The binder covers a patch of the Xcc1710-like domain-containing protein from a Gammaproteobacteria bacterium, where a helix lies beside strands and loops to form a hydrophobic surface with charged edges.

Target sequence: MKETYNSLIESVGSGKIQYQGKWYEESLIIGIDKIIYPWKHPGVADLEVSDFESAFEGNTEVILLGTGRKQVFPDTHLVTKILKRGVGIEVMDSKSACRTFNLLVSEYRRPLAMLMLE

Starting minibinder, 86 residues: MELTEEEKQRRIEARKNAVKRIHLRLIRNYGVEAAKEIEEGDYENLTVEEMKEIVEEIREEVDDPQVQEYLDVLDEVLDELEEAEQ

This is the structural model for those sequences.
């Protein structure tokens, strides 16, 4: 039986990340079982619950919203709506989101990293 | 799909952590004096009941109607978390 390890985000550079041997230079969503690339999103202030549907369709335990170079907190009503859907959400800069994704994956958790690369 | 007890607990904890981050943001943005005693590390030990108390402290110190409205929604989430723990 082959051992299977969950993939980690391998590198984080200026405006890009490396995951599973490939460099990504636009915003993307990375989950345990999925990658959405490119991720087309509005600015943080214009995010809606519908932008998070990929988190609600699976077994996501927590959303890691990486908002780019700096943390930009979304509309608080959006955050509470997401919480009412039964999923946690953490907002941070995208570099921190990548590091948190790796930590949670290493603990066999189910994060969904939604990464704005700008 | 069937959730294990461990998976259920992790989902509860993720929602609790998100609620704690919202409180921290409000504390920092509005300078809520009563809640400044809570340092970042202390949030990890908060119960749902203690989080409800913090919500009430913020309500008493912040007049912004938009904050009050979102605290109402946060109370609903905290009530759901309390029920899930029972």
């Amino acid at each position: 039986m082959k051992e299977t390890y969950n993939s980690l985000i391998e590198s984080v550079g200026s405006g890009k990340i490396q995951y599973q041997g490939k460099w990504y230079e636009e915003s993307l969503i990375i989950g345990i079982d999925k990658i959405i690339y490119p991720w087309k999103h509005p600015g943080v202030a214009d995010l809606e619950v519908s932008d998070f549907e990929s988190a609600f369709e699976g077994n996501t335990e927590v959303i890691l919203l990486g908002t780019g170079r700096k943390q930009v907190f979304p509309d608080t009503h959006l955050v509470t709506k997401i919480l009412k859907r039964g999923v946690g959400i953490e907002v941070m800069d995208s570099k921190s989101a990548c590091r948190t994704f790796n930590l949670l994956v290493s603990e066999y958790r189910r994060p969904l990293a939604m990464l704005m690369l700008e | 799909m069937e959730l294990t007890e461990e998976e259920k607990q992790r989902r509860i904890e993720a929602r609790k952590n998100a609620v704690k981050r919202i409180h921290l943001r409000l504390i920092r943005n509005y300078g809520v004096e009563a809640a400044k005693e809570i340092e970042e590390g202390d949030y990890e030990n908060l119960t749902v009941e203690e989080m409800k108390e913090i919500v009430e402290e913020i309500r008493e110190e912040v007049d912004d109607p938009q904050v009050q409205e979102y605290l109402d929604v946060l109370d609903e989430v905290l009530d759901e978390l309390e029920e899930a723990e029972q």

The binder's first helix runs from target E61 across V62, L83 and I89 to F73, while its fourth helix meets the target helix bearing T76, H77, T80 and K84. Each step mutates the parent, meaning the best design so far. All structures and outcomes here express a computer model's view of the interface, and none is a laboratory measurement.

## Step 1: N17R

What does N17R do in the first helix? It makes a poorer predicted binder. N17 only grazes target E90. Arginine could in principle pair with that acid, but the variant has no reliable placement, so contacts cannot explain the loss.

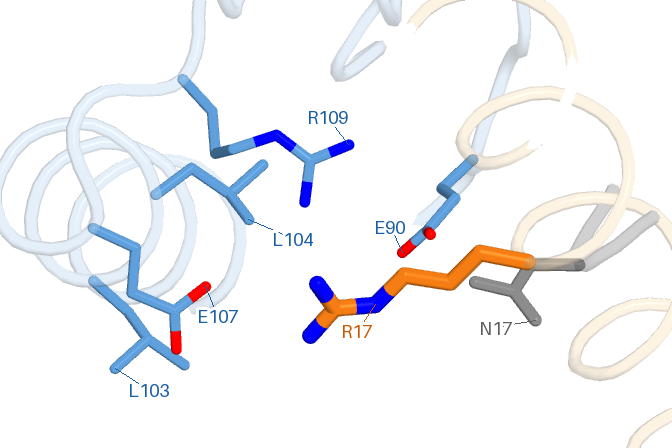
N17R, with the old side chain gray and the new one orange, near target E90, E107 and R109 in blue. Only one of the repeated predictions is pictured each time, with dashes for its possible hydrogen bonds; some don't hold up in repeat predictions, and the text doesn't count them.

## Step 2: A14H/A18I

Is there room to enlarge two alanines with A14H/A18I? The pair comes out behind in the prediction. A14 rests on target V62, and A18 on target L83 and I89. The variant's pose is uncertain, possibly through crowding, and either mutation could be responsible.

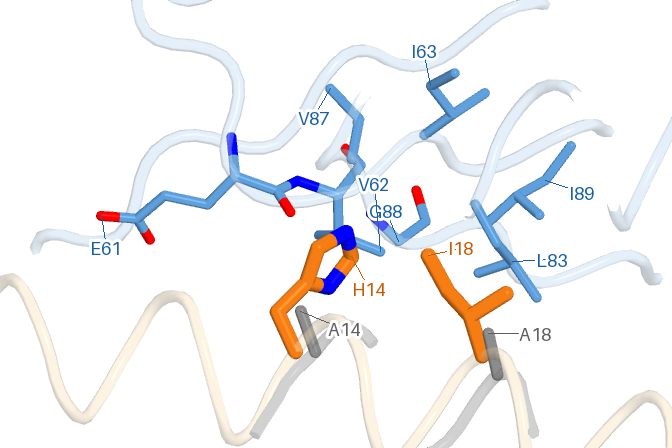
A14H/A18I laid onto the parent's pose, near target V62, L83 and I89.

## Step 3: R10W/V73Q

How does R10W/V73Q fare? It is a poorer predicted binder, with no dependable pose. R10 forms a salt bridge with target E61, despite lying near the positive R109, and V73 touches target T80 and K84. Tryptophan cannot keep that bridge and glutamine makes a nonpolar contact polar, so either may contribute.

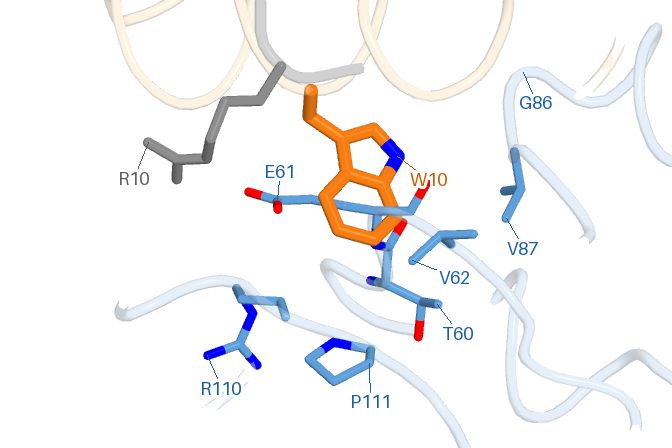
R10W overlaid on the parent's pose, near target E61, V62 and R110.

## Step 4: A14L/E69D

What comes of A14L/E69D? In the prediction it comes out behind, and its placement is unclear. Leucine adds bulk where A14 meets target V62, while aspartate shortens a side chain that only brushes target H77. Together with step 2, this suggests limited room at position 14, though neither step isolates it.

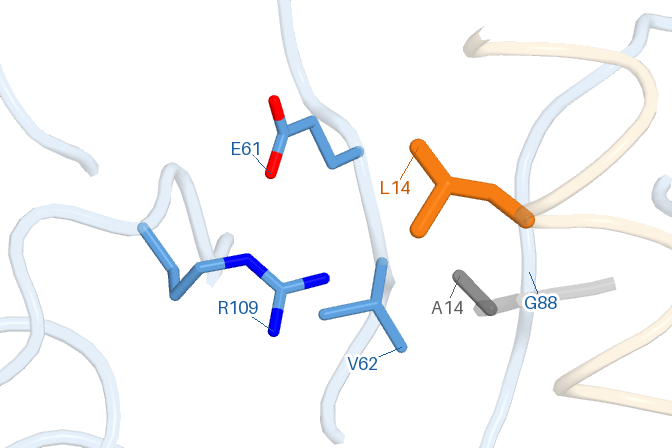
A14L beside target E61, V62, G88 and R109.

## Step 5: E69M

Does E69M alone make a difference? Yes, it gives a poorer predicted binder that finds no settled position. The faint contact between E69 and target H77 does little to explain why removing this charge matters.

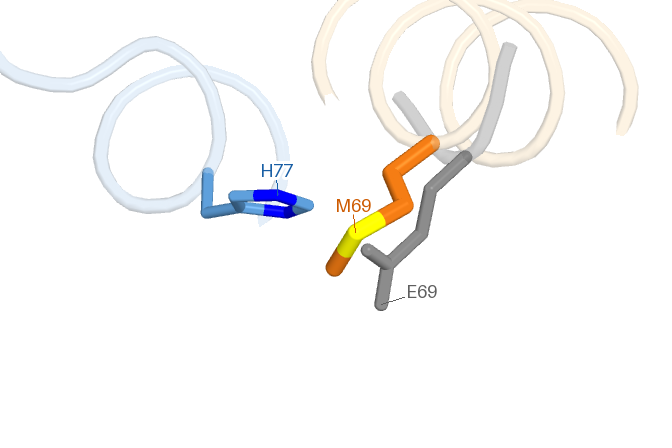
E69M superimposed on the parent's pose, beside target H77.

## Step 6: Q66S/E76Y

How does the fourth helix take Q66S/E76Y? The design comes out behind in the prediction. Q66 hardly reaches target H77, whereas E76 forms a salt bridge with target K84. Losing that charge pair is a plausible cause, but there is no trustworthy pose to confirm it.

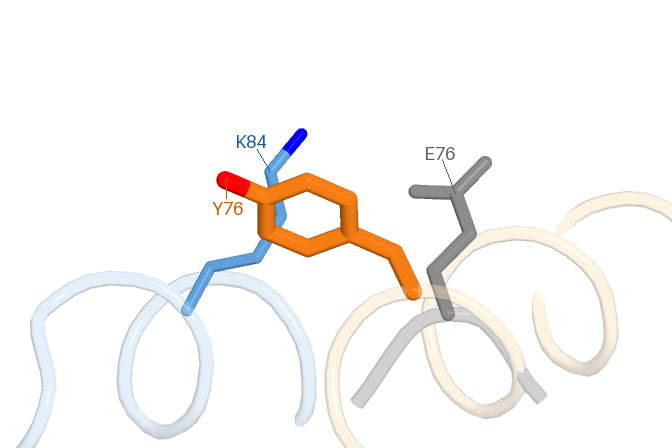
E76Y beside target K84.

## Step 7: R10P/V77K

What happens with R10P/V77K? The result is a poorer predicted binder with an uncertain pose, so the starting design remains the parent. Proline removes R10's bridge to target E61 and tends to disrupt helices. Lysine puts a positive charge where V77 lies against target L83 and K84, which may bring repulsion.

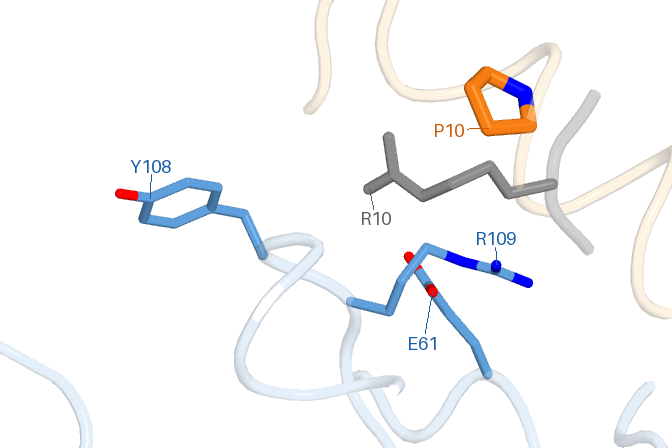
R10P laid onto the parent's pose, near target E61, Y108 and R109.

## Step 8: I22V

What does trimming one carbon with I22V do? It yields a better predicted binder, which becomes the parent. I22 touches target V79, while V22 touches both V79 and T80. Binder R21 no longer rests against target E90. The smaller hydrophobic side chain may let the helices nest more comfortably.

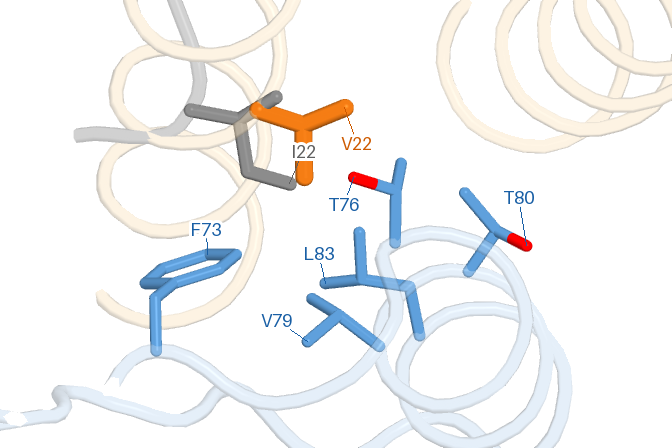
I22V among target F73, T76, V79, T80 and L83.

## Step 9: R11L

Can leucine stand in for arginine in R11L? No, the variant comes out far behind in the prediction and cannot be placed reliably. R11 lies against target E61, so this single mutation suggests that the acidic loop suits a long, positive, hydrogen-bonding side chain.

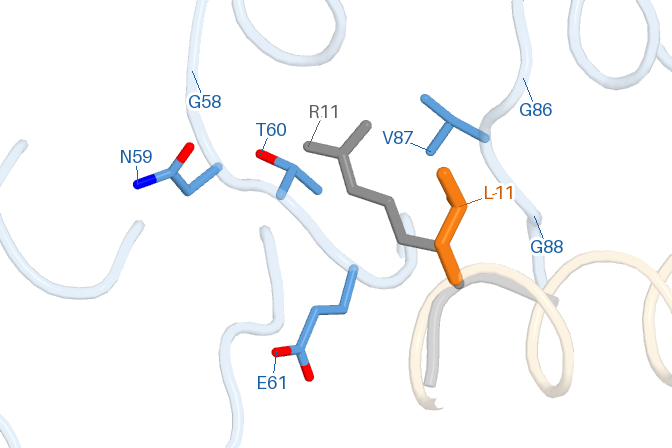
R11L overlaid on the parent's pose, near target G58, N59, T60 and E61.

## Step 10: R25P/E76R

Where does R25P/E76R lead? It leads to a far poorer predicted binder without a clear pose. In the parent, R25 leans on target F73 and E76 pairs with target K84. Proline may distort the first helix and arginine may repel that lysine, but their effects cannot be separated.

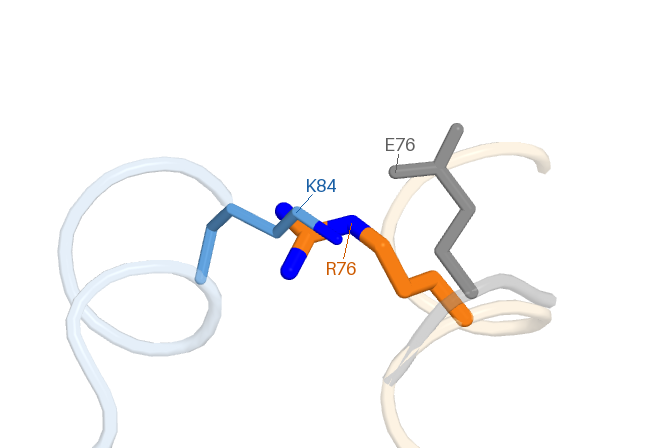
E76R superimposed on the parent's pose, beside target K84.

## Step 11: E13Q/V22H

How does E13Q/V22H compare with the parent? It comes out behind in the prediction. Position 13 has no lasting target contact either way. H22 keeps target V79 but trades T80 for F73. Other contacts shift too: binder A14 moves from target V62 to E61, A18 gains target G88, and R21 again rests on target E90. A polar ring may fit this hydrophobic spot less well than valine.

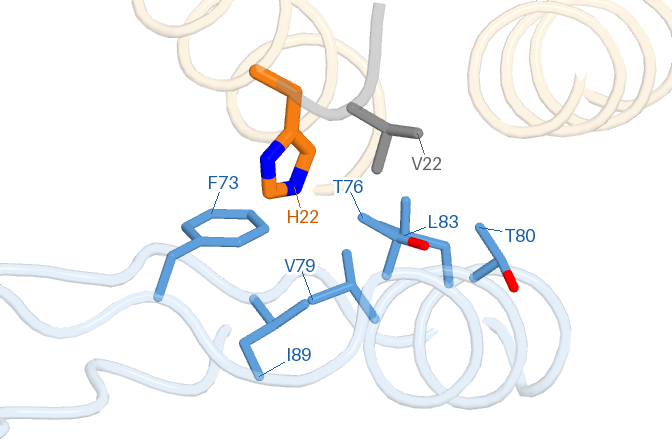
V22H among target F73, V79, T80 and L83.

## Step 12: K16M/V73D

What is the effect of K16M/V73D? The pair comes out ahead in the prediction, and both mutations carry forward. Position 16 makes no steady target contact before or after. V73 touches target T80, whereas D73 hydrogen-bonds to target H77 and forms a salt bridge with K84. Target T76 also gains a contact from binder R25 and a hydrogen bond from binder Y70. The aspartate's complementary partners make it the likelier cause, though it is not tested alone.

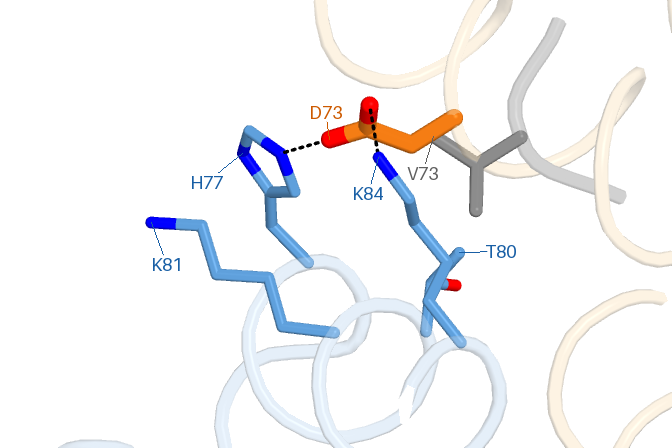
V73D near target H77, T80, K81 and K84.

## Step 13: R10F/R15I

What if R10F/R15I replaces two arginines with hydrophobic residues? The design is a far poorer predicted binder, with no convincing placement. Phenylalanine cannot form R10's bridge to target E61. R15 lies along target L83, G86 and V87 and hydrogen-bonds to the L83 backbone, a bond that isoleucine's side chain cannot make. Either loss could matter.

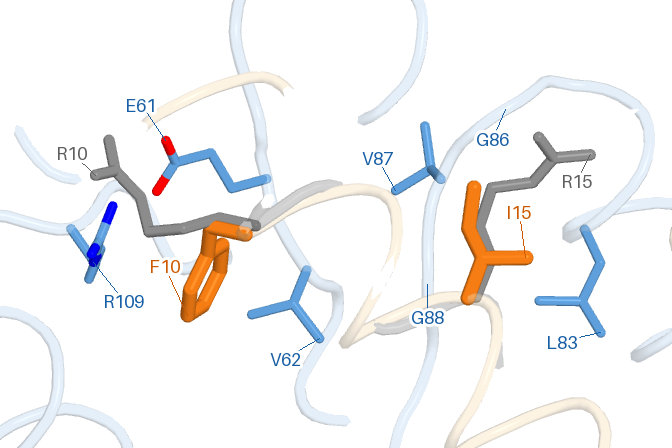
R10F/R15I near target E61, L83, G86, V87 and R109.

## Step 14: N45G

Does N45G, in a binder loop, matter? It does, coming out far behind in the prediction. Neither residue holds a contact with the target, yet binder R25 loses its contact with target T76, and binder Y70 loses its hydrogen bond there. Glycine's flexibility might unsettle the fold, but the contacts do not readily explain so large a drop.

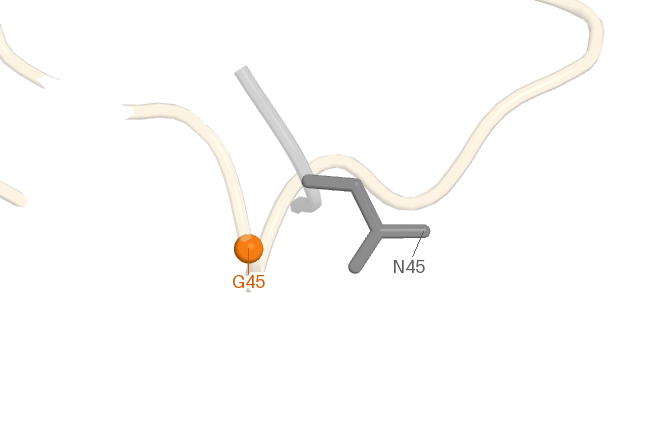
N45G, with no target residue close enough to be drawn.

## Step 15: R10E/R11I

How does R10E/R11I turn out? It is a far poorer predicted binder whose position is unresolved. Glutamate puts a negative charge where R10 pairs with target E61. Isoleucine cannot supply the hydrogen bond that R11 makes in this parent to the backbone of target N59. Both changes plausibly mismatch the acidic loop.

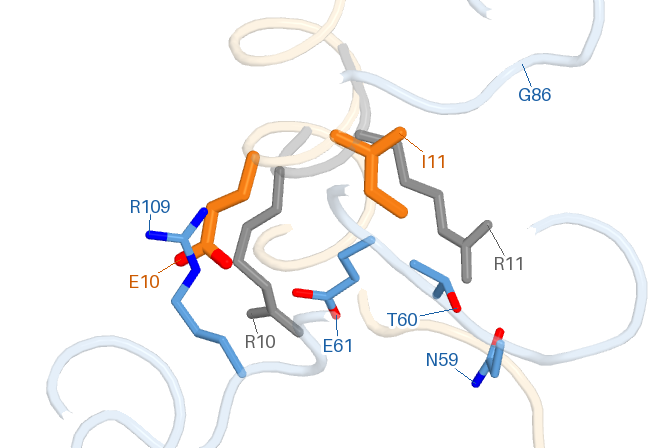
R10E/R11I laid onto the parent's pose, near target N59, E61 and R109.

## Step 16: E7A/N17Y

What follows from E7A/N17Y? The prediction puts it far behind, with no dependable pose. Alanine removes a like charge near target E61, which might be expected to help, while tyrosine adds bulk where N17 skims target E90. These contacts leave the loss unexplained.

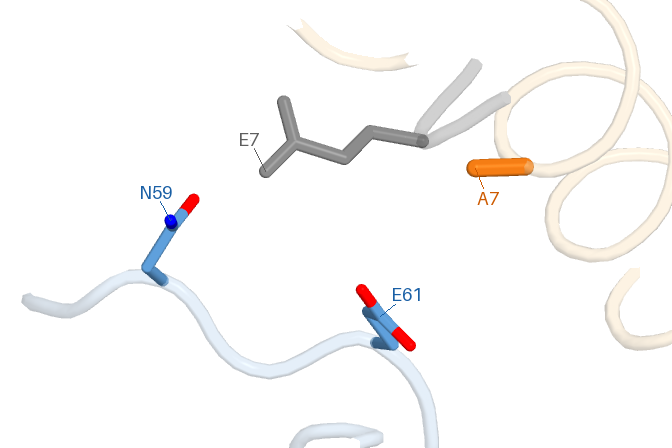
E7A overlaid on the parent's pose, near target N59 and E61.

## Step 17: E7Q/A18M

What does E7Q/A18M bring? It gives a better predicted binder and the new parent. Q7 hydrogen-bonds to target E61, where E7 presented a like charge. M18 keeps alanine's contacts with target L83 and I89 and extends to F73 and V79. Binder L3 gains target N59, A14 gains target G88, and R11's hydrogen bond moves from the backbone of target N59 to that of G58.

Both mutations may contribute, through relieved repulsion and fuller hydrophobic packing. Flexible methionine may also fit better than the branched isoleucine of step 2, although A14H clouds that comparison.

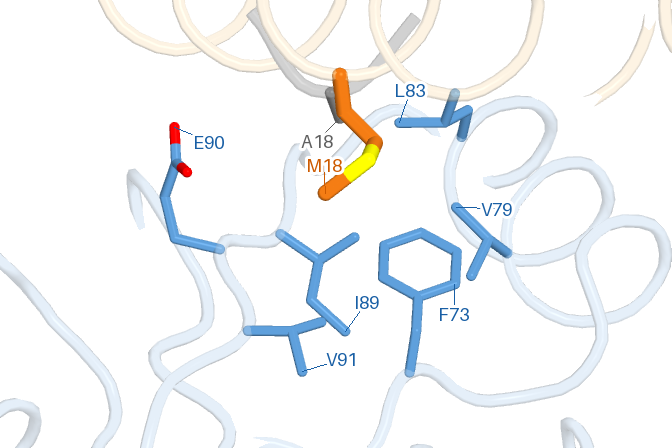
A18M among target F73, V79, L83 and I89.

## Step 18: N17R/L74I

How does arginine at 17 fare on this parent, as N17R/L74I? The pair comes out about level in the prediction, and the parent stays. R17 turns a glancing contact with target E90 into a salt bridge, and binder R21 gains target F73. However, I74 only grazes target T80, on which L74 rests, so gain and loss may cancel.

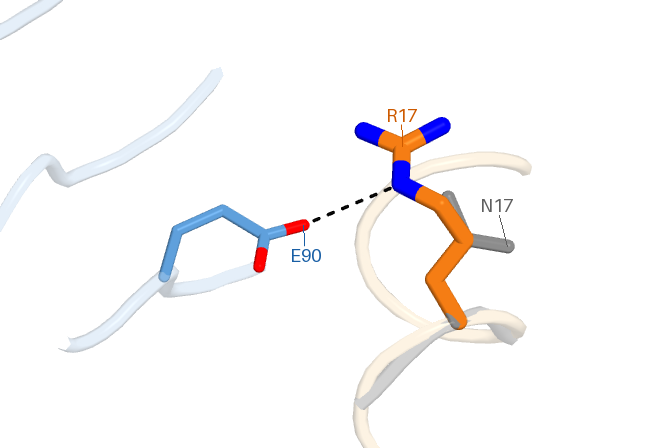
N17R beside target E90.

## What the target favors

The best design carries E7Q/K16M/A18M/I22V/V73D and is a far better predicted binder than the start, with a confidently modelled interface.

Final sequence: MELTEEQKQRRIEARMNMVKRVHLRLIRNYGVEAAKEIEEGDYENLTVEEMKEIVEEIREEVDDPQVQEYLDDLDEVLDELEEAEQ

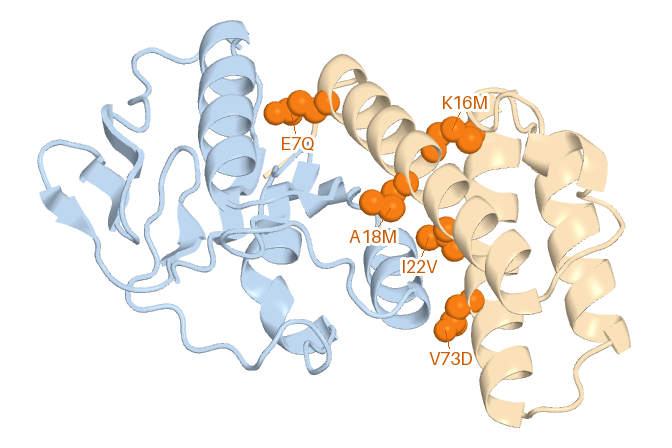
The whole final complex, with the target pale blue, the binder pale orange and the side chains that differ from the start as orange spheres.

The predictions favor a hydrophobic center that fits closely: a small A14 against target V62 and G88, a flexible M18 reaching target F73, V79, L83 and I89, and a compact valine at binder position 22. Around it they favor polar partners. Binder Q7, R10 and R11 meet the target's E61 loop, and R15 hydrogen-bonds to the backbone of target L83. On the binder's fourth helix, acidic D73 and E76 pair with target K84, while Y70, L74 and V77 lie along the target helix.

They disfavor leucine at binder position 11, methionine at 69 and glycine at 45, each tested alone. Combined mutations also suggest avoiding bulk at 14, histidine at 22, proline within the first helix, and the loss of R10, R15 or E76.